# Swapping side chains in a minibinder against IMP dehydrogenase

The target is bacterial inosine-5'-monophosphate dehydrogenase.

Target sequence: MNVGHILKAKGADVFTLRPEVSLAEVVQVLAERRIGAIVLVDEAGRVAGIVSERDVVRVLAKFGAGVLEKPIGEAMTVKVKTCSSETAIEEVLAIMTKGRFRHLPVIDGGRLSGIVSIGDVVKTKIEEAEREAEQMREYIAAG

Starting binder sequence: MDDEFINELDTMSKEGLIEALKEYAKNKDGFAKILLIFVLLFIDDDDEDEIENAYNIALEYVKKYGNEEQKALLKEFYEFFKKFRKEQ

All structures and effects on binding here are computer predictions, not measurements.

## Step 1

Binder M1 rests against target K123, L35 against target V122 and I126, and F80 against target L93 and A94. What does M1F+L35F+F80A do?

It is expected to reduce affinity, so the starting design remains the running best. F1 adds contact with target V122 and F35 keeps the leucine's partners, but A80 loses steady contact. Uncovering the nonpolar patch beneath F80 may outweigh any gain.

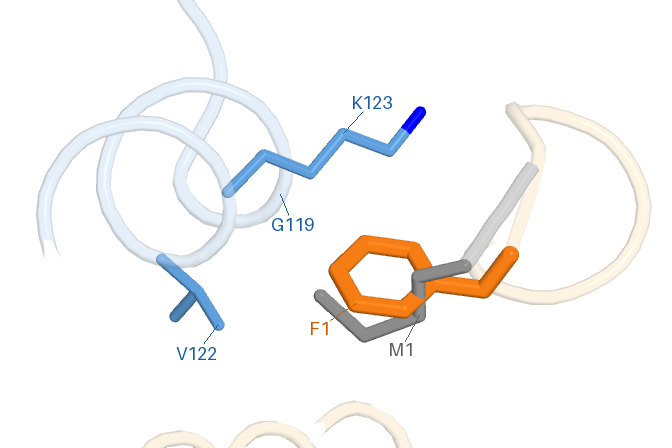
M1F beside target G119, V122 and K123, with the old side chain gray, the new one orange and target residues blue. These views use one predicted model apiece and draw its polar contacts as dashes; the description keeps to bonds found in a majority of the models.

## Step 2

In the binder's first helix, I6 touches target G119 and T11 touches target E53. In the fifth, F84 covers target A94, T97 and K98. How does I6Q+T11N+F84V fare?

The modelled interaction gets stronger, and all three swaps enter the running best. Q6 hydrogen-bonds to target S117 and the backbone of R102 and G119, N11 hydrogen-bonds to target E53, and V84 still reaches target T97 and K98. The amides probably suit these polar groups, though no swap is isolated.

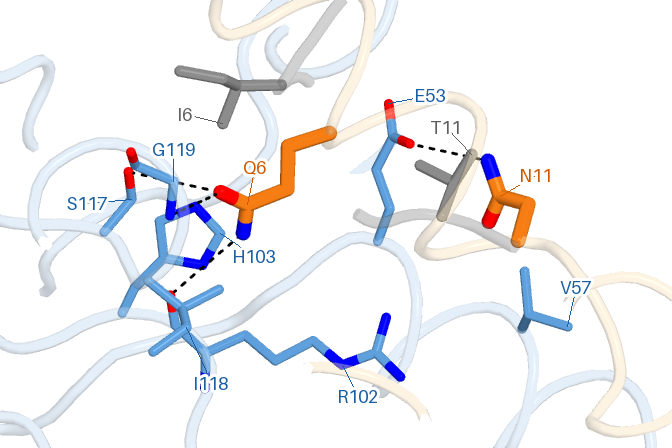
I6Q+T11N near target E53, R102, S117 and G119.

## Step 3

Binder N7 hydrogen-bonds to the target's G36 backbone. In the third helix, L36 lies against target I118, G119 and V122, and L40 against target R102. What follows from N7D+L36E+L40E?

The set is predicted to be strongly deleterious and is dropped. E40 forms a salt bridge with target R102, but D7 loses the backbone bond and E36 retains only target G119. Burying carboxylates in place of leucines likely costs more than the bridge repays.

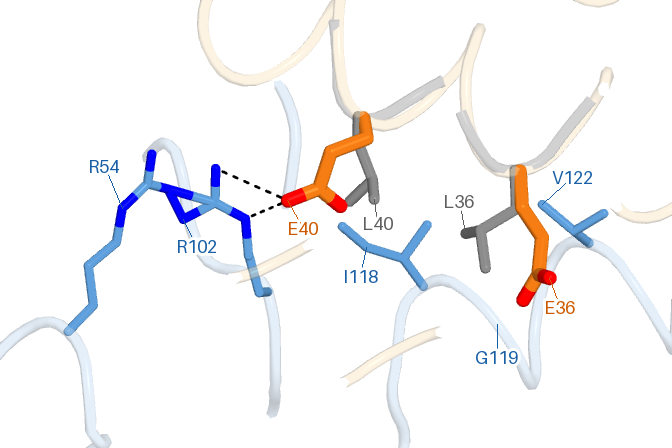
L36E+L40E with target R102, I118, G119 and V122.

## Step 4

Binder L40 leans on target R102. What happens with L40H alone?

The modelled interaction gets weaker, so leucine stays. H40 touches target R102 and I118, while binder Q6 loses its bond to target G119. A polar ring may fit the arginine's hydrocarbon stem less well than leucine does.

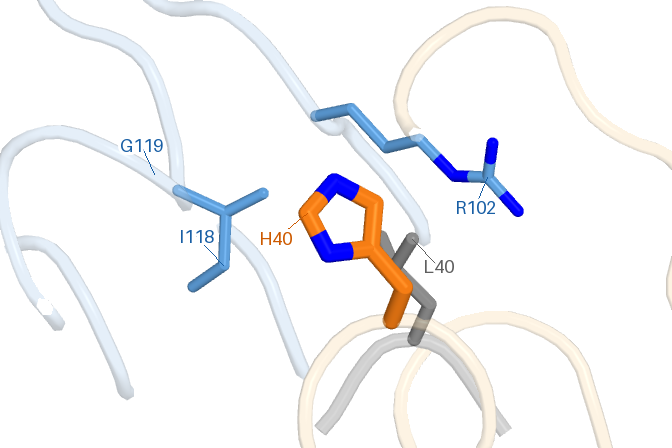
L40H beside target R102, I118 and G119.

## Step 5

Binder E69, in the fifth helix, touches target A133 and forms a salt bridge with R137. How does E69A compare?

It is predicted to be neutral, and the running best is unchanged. A69 only grazes target A129 and A133. The lost bridge apparently contributes little, perhaps because water competes for these charges.

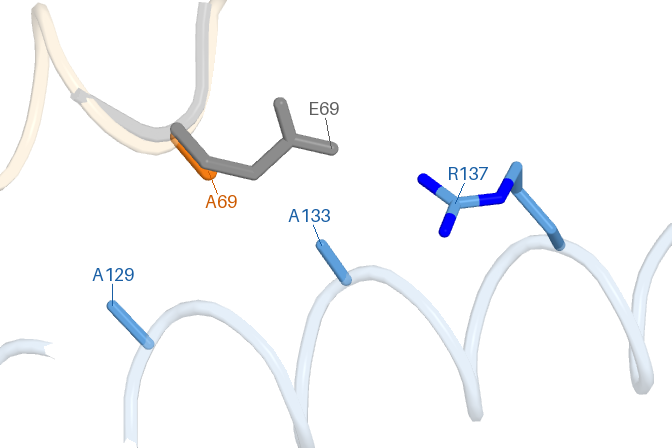
E69A with target A129, A133 and R137.

## Step 6

Binder Q6 bonds to target S117, R102 and G119, loop residue D46 pairs with target R100, and V84 touches target T97 and K98. What does Q6V+D46Y+V84Q do?

It is expected to reduce affinity and is set aside. Q84 gains a bond to the target's A94 backbone, but valine cannot make Q6's side-chain hydrogen bonds, and Y46 finds no steady partner. Either polar loss could explain the result.

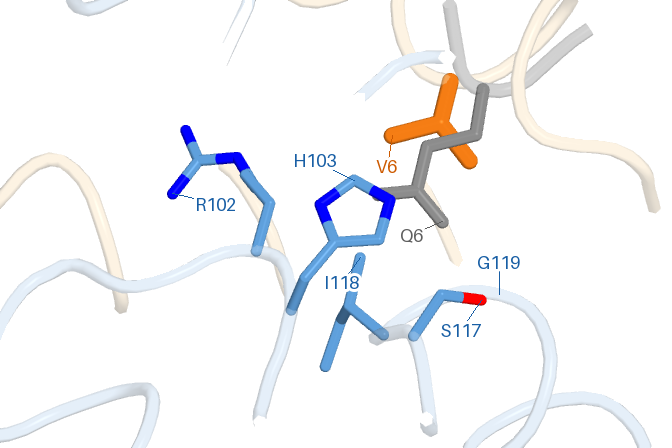
Q6V near target R102, S117 and G119.

## Step 7

Binder N7 reaches from the first helix to hydrogen-bond with the target's G36 backbone. What is the effect of N7R?

The swap is expected to enhance affinity and joins the running best. R7 lies along target R34 and I35, bonds to the I35 backbone and forms a salt bridge with E53. Its reach and charge likely outweigh both repulsion from target R34 and the loss of binder N11's bond to target E53.

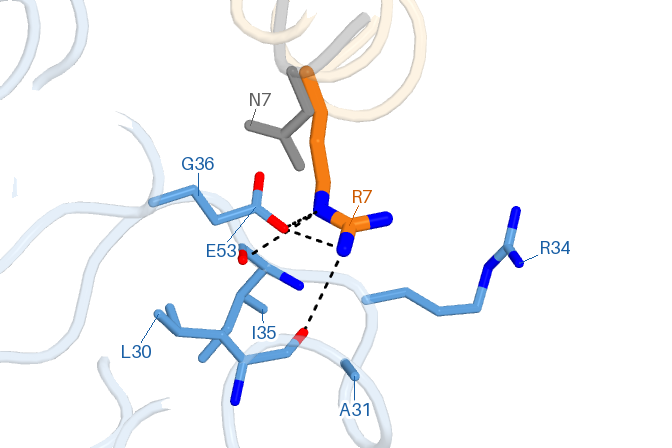
N7R among target R34, I35, G36 and E53.

## Step 8

Binder L40 contacts target R102, while binder I37 and Q70 have no steady target partners. How does I37L+L40Q+Q70H fare?

The modelled interaction gets much weaker, and nothing is kept. L37 stays out of contact, Q40 still meets target R102, and H70 bonds to target E130, while binder R7 loses its backbone bond. Polarity at position 40 may hurt, but the contacts do not explain so large a drop.

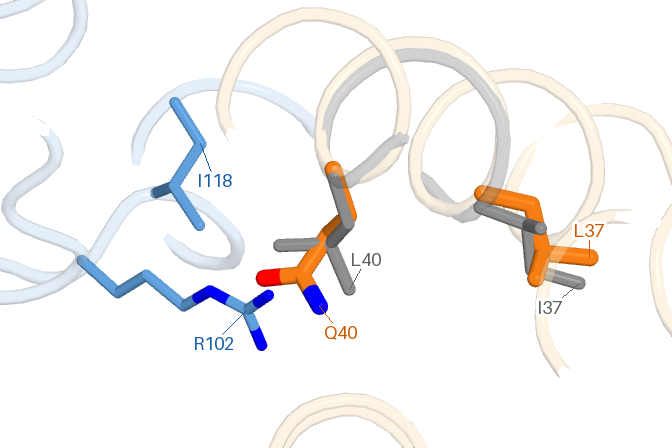
I37L+L40Q with target R102 and I118.

## Step 9

Binder L9 skims target R102, E69 touches target A133, and Q70 makes no lasting target contact. What comes of L9I+E69A+Q70H?

The combination is predicted to be deleterious and is discarded. I9 and A69 make only faint contact, and H70 bonds to target E130, while binder Q6 loses its bond to target S117. Since E69A alone is neutral in step 5, L9I or Q70H is the likelier cause.

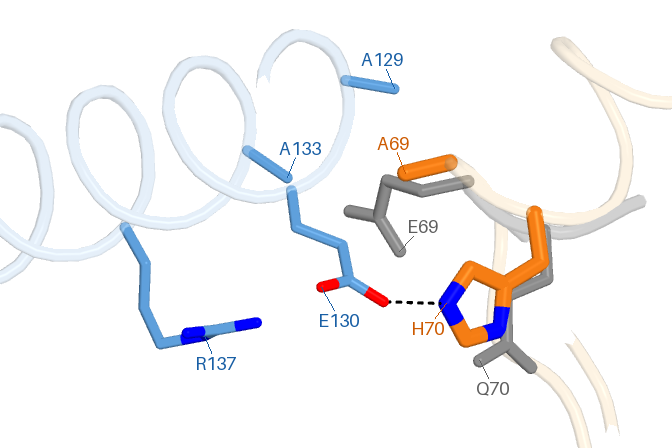
E69A+Q70H near target A129, E130, A133 and R137.

## Step 10

Binder L40 sits against target R102. What does L40Q do by itself?

It is expected to reduce affinity, so L40 remains. Q40 hydrogen-bonds to target R102 and touches I118, while binder R7 loses its backbone bond. Together with L40H, this suggests a preference for a nonpolar side chain, even when a polar one finds a partner.

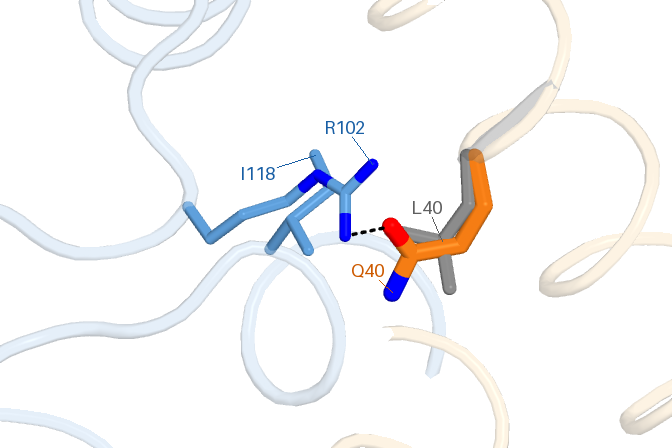
L40Q beside target R102 and I118.

## Step 11

Binder R7 engages target R34, I35 and E53, F77 nestles among target L93, V122 and K125, and V84 meets target A94, T97 and K98. What about R7N+F77M+V84E?

The modelled interaction gets weaker, and the running best stands. N7 returns to the target's G36 backbone, M77 loses target V122, and E84 pairs with target K98. Undoing step 7 is a plausible cause.

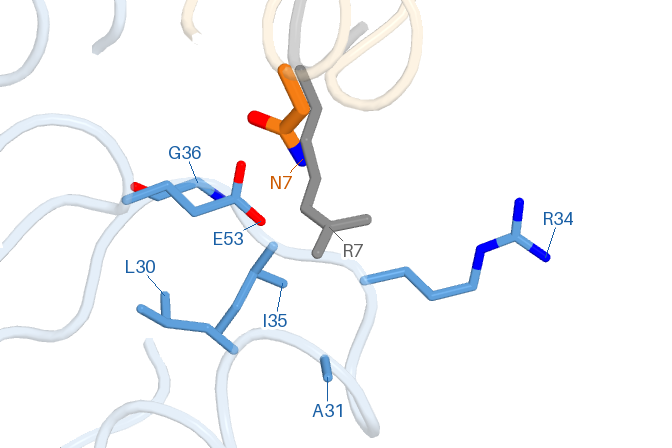
R7N with target R34, I35, G36 and E53.

## Step 12

Binder L36 fits against target I118, G119 and V122. How does L36Q turn out?

It is predicted to be deleterious and is not kept. Q36 no longer reaches target I118, and binder F77 loses contact with target V122. An amide probably gives up its water here without adequate hydrogen bonds in return.

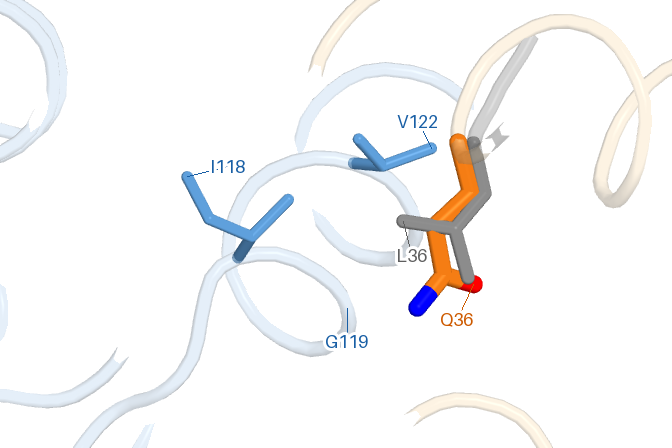
L36Q beside target I118, G119 and V122.

## Step 13

Binder R85, in the fifth helix, lies near the similarly charged target R100. What does R85K do?

Predicted affinity is about the same, and R85 stays. Lysine leaves a positive charge near target R100, which likely explains why little changes.

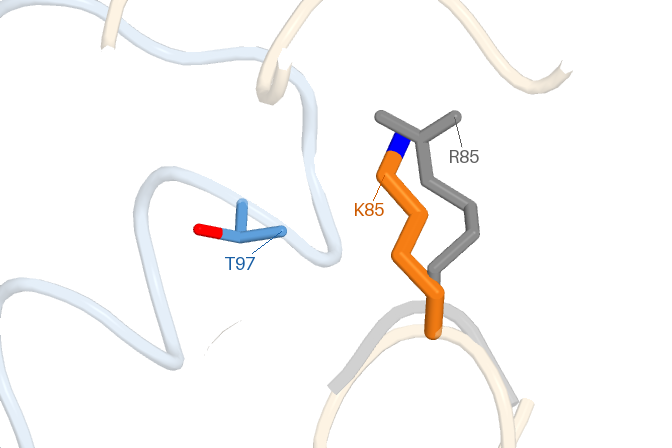
R85K with target T97.

## Step 14

Binder L17, in the second helix, brushes target R102. Binder E69 touches target A133, and F77 contacts target L93, V122 and K125. What follows from L17E+E69Y+F77E?

The set is expected to reduce affinity sharply and is dropped. E17 pairs with target R102 and Y69 keeps target A133. E77 forms a salt bridge with target K125 but abandons L93 and V122. Losing that hydrophobic contact is the likeliest cost.

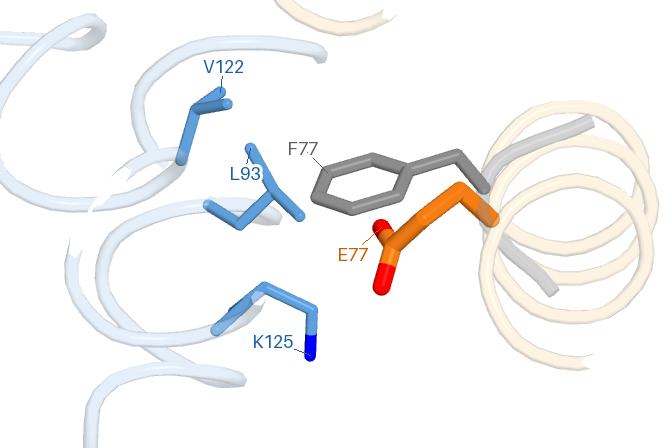
F77E among target L93, V122 and K125.

## Step 15

Binder F77 touches target L93, V122 and K125, F81 touches target L93 and T97, and V84 touches target A94, T97 and K98. How does F77M+F81I+V84E compare?

It is predicted to be neutral, leaving the running best in place. M77 keeps target L93 and K125, I81 makes only light contact, and E84 rests on target A94 and T97. This face seems to tolerate smaller nonpolar residues. The result also points toward R7N as the problem in step 11, although F81I clouds the comparison.

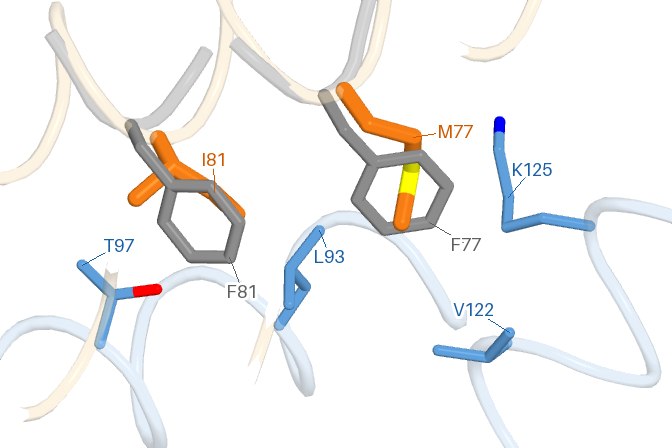
F77M+F81I near target L93, T97, V122 and K125.

## Step 16

Binder M1 touches target V122 and K123, and F77 meets target L93, V122 and K125. Binder D44 pairs with target R54 and R102 and hydrogen-bonds through its backbone to target R100. What does M1L+D44E+F77Y do?

The modelled interaction gets weaker, so none is adopted. L1 and E44 preserve the earlier contacts, while Y77 loses target V122. A hydroxyl in a nonpolar site or a longer acid among the arginines could be responsible.

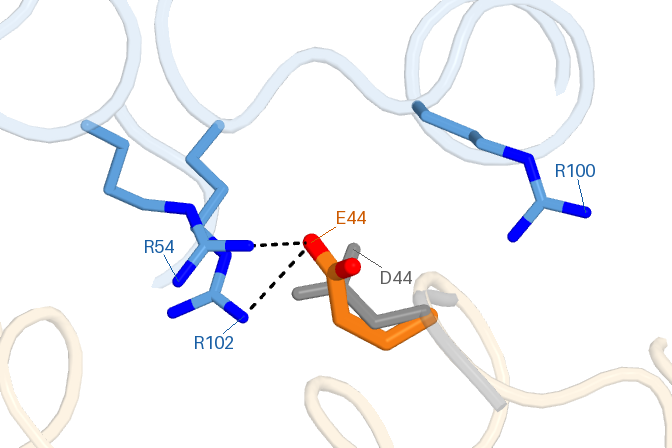
D44E with target R54, R100 and R102.

## Step 17

Binder Q6 bonds to target S117 and G119, R7 engages target R34, I35 and E53, and V84 contacts target A94, T97 and K98. What results from Q6R+R7N+V84A?

The trio is predicted to be highly deleterious and is discarded. R6 pairs with target D120, but sits near target K123 and lacks the glutamine's hydrogen bonds. N7 and A84 hardly reach the target. Disrupting positions 6 and 7 together probably accounts for much of the loss.

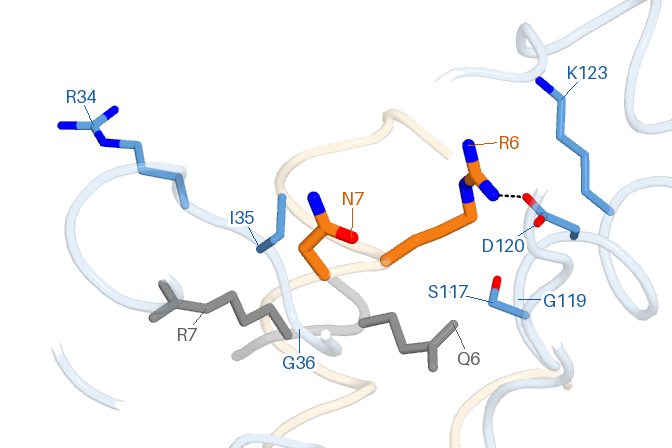
Q6R+R7N near target R34, S117, G119, D120 and K123.

## Step 18

Binder D3 lies near the acidic target D120, L17 grazes target R102, and F81 rests on target L93 and T97. How does D3E+L17E+F81I fare?

The modelled interaction is essentially unchanged, and the running best holds. E3 pairs with target K10 while staying near D120, E17 pairs with target R102, and I81 makes little contact. The new bridges may be worth little, or may offset the lost packing.

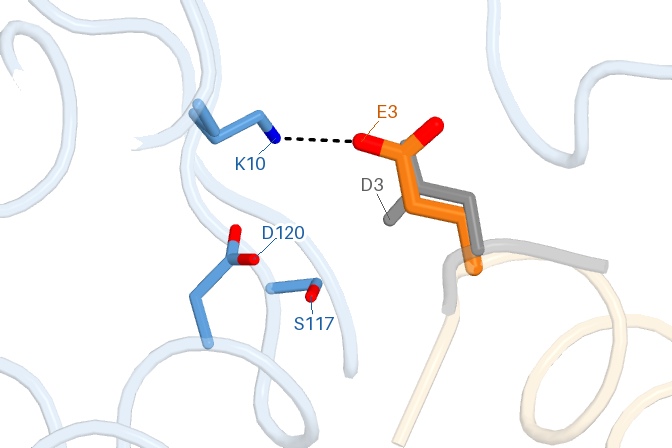
D3E with target K10, S117 and D120.

## Step 19

Binder L17 makes only glancing contact with target R102. What is the effect of L17F?

It is expected to reduce affinity greatly, so leucine stays. F17 still only skims target R102, but binder R7 loses its bond to target I35 and its close packing against E53, and binder M1 loses target V122. The bulky ring may shift the binder's helices, an indirect effect the contacts cannot confirm.

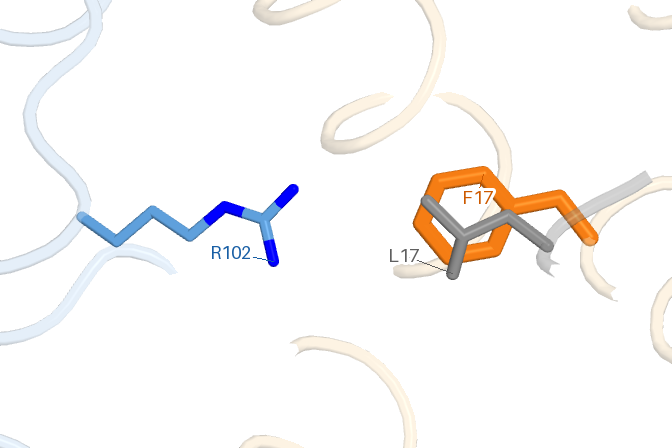
L17F beside target R102.

## The overall best design

The best design comes from step 7 and carries I6Q+N7R+T11N+F84V. It is predicted to bind more strongly than the start, with a confidently modelled interface.

Final binder sequence: MDDEFQRELDNMSKEGLIEALKEYAKNKDGFAKILLIFVLLFIDDDDEDEIENAYNIALEYVKKYGNEEQKALLKEFYEFFKKVRKEQ

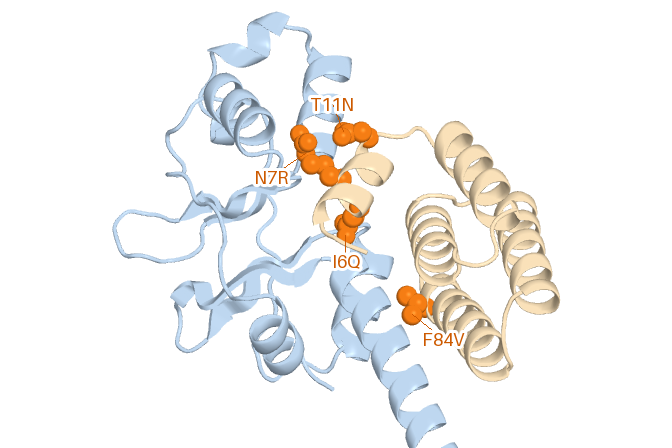
The whole final complex, with the target pale blue, the binder pale orange and the side chains changed by I6Q+N7R+T11N+F84V as orange spheres.

## What this target wants from a binder

In the binder's first helix, the predictions favor well-placed polar groups: Q6 for target S117 and the G119 backbone, and R7 for target E53 and the I35 backbone. Only R7's benefit is isolated, since Q6 arrives together with N11 and V84.

In the third helix, they favor nonpolar L36 against target I118 and V122, and L40 against target R102. Acidic binder D44 and D46 match the target's arginine cluster, though neither is tested alone. The fifth helix appears to need hydrophobic bulk at 77 and probably 80, facing target L93, while positions 69, 81, 84 and 85 look more tolerant.

The predictions argue against polar swaps at binder positions 36 and 40, phenylalanine at 17, and giving up hydrophobic contact or established hydrogen bonds merely to add a salt bridge.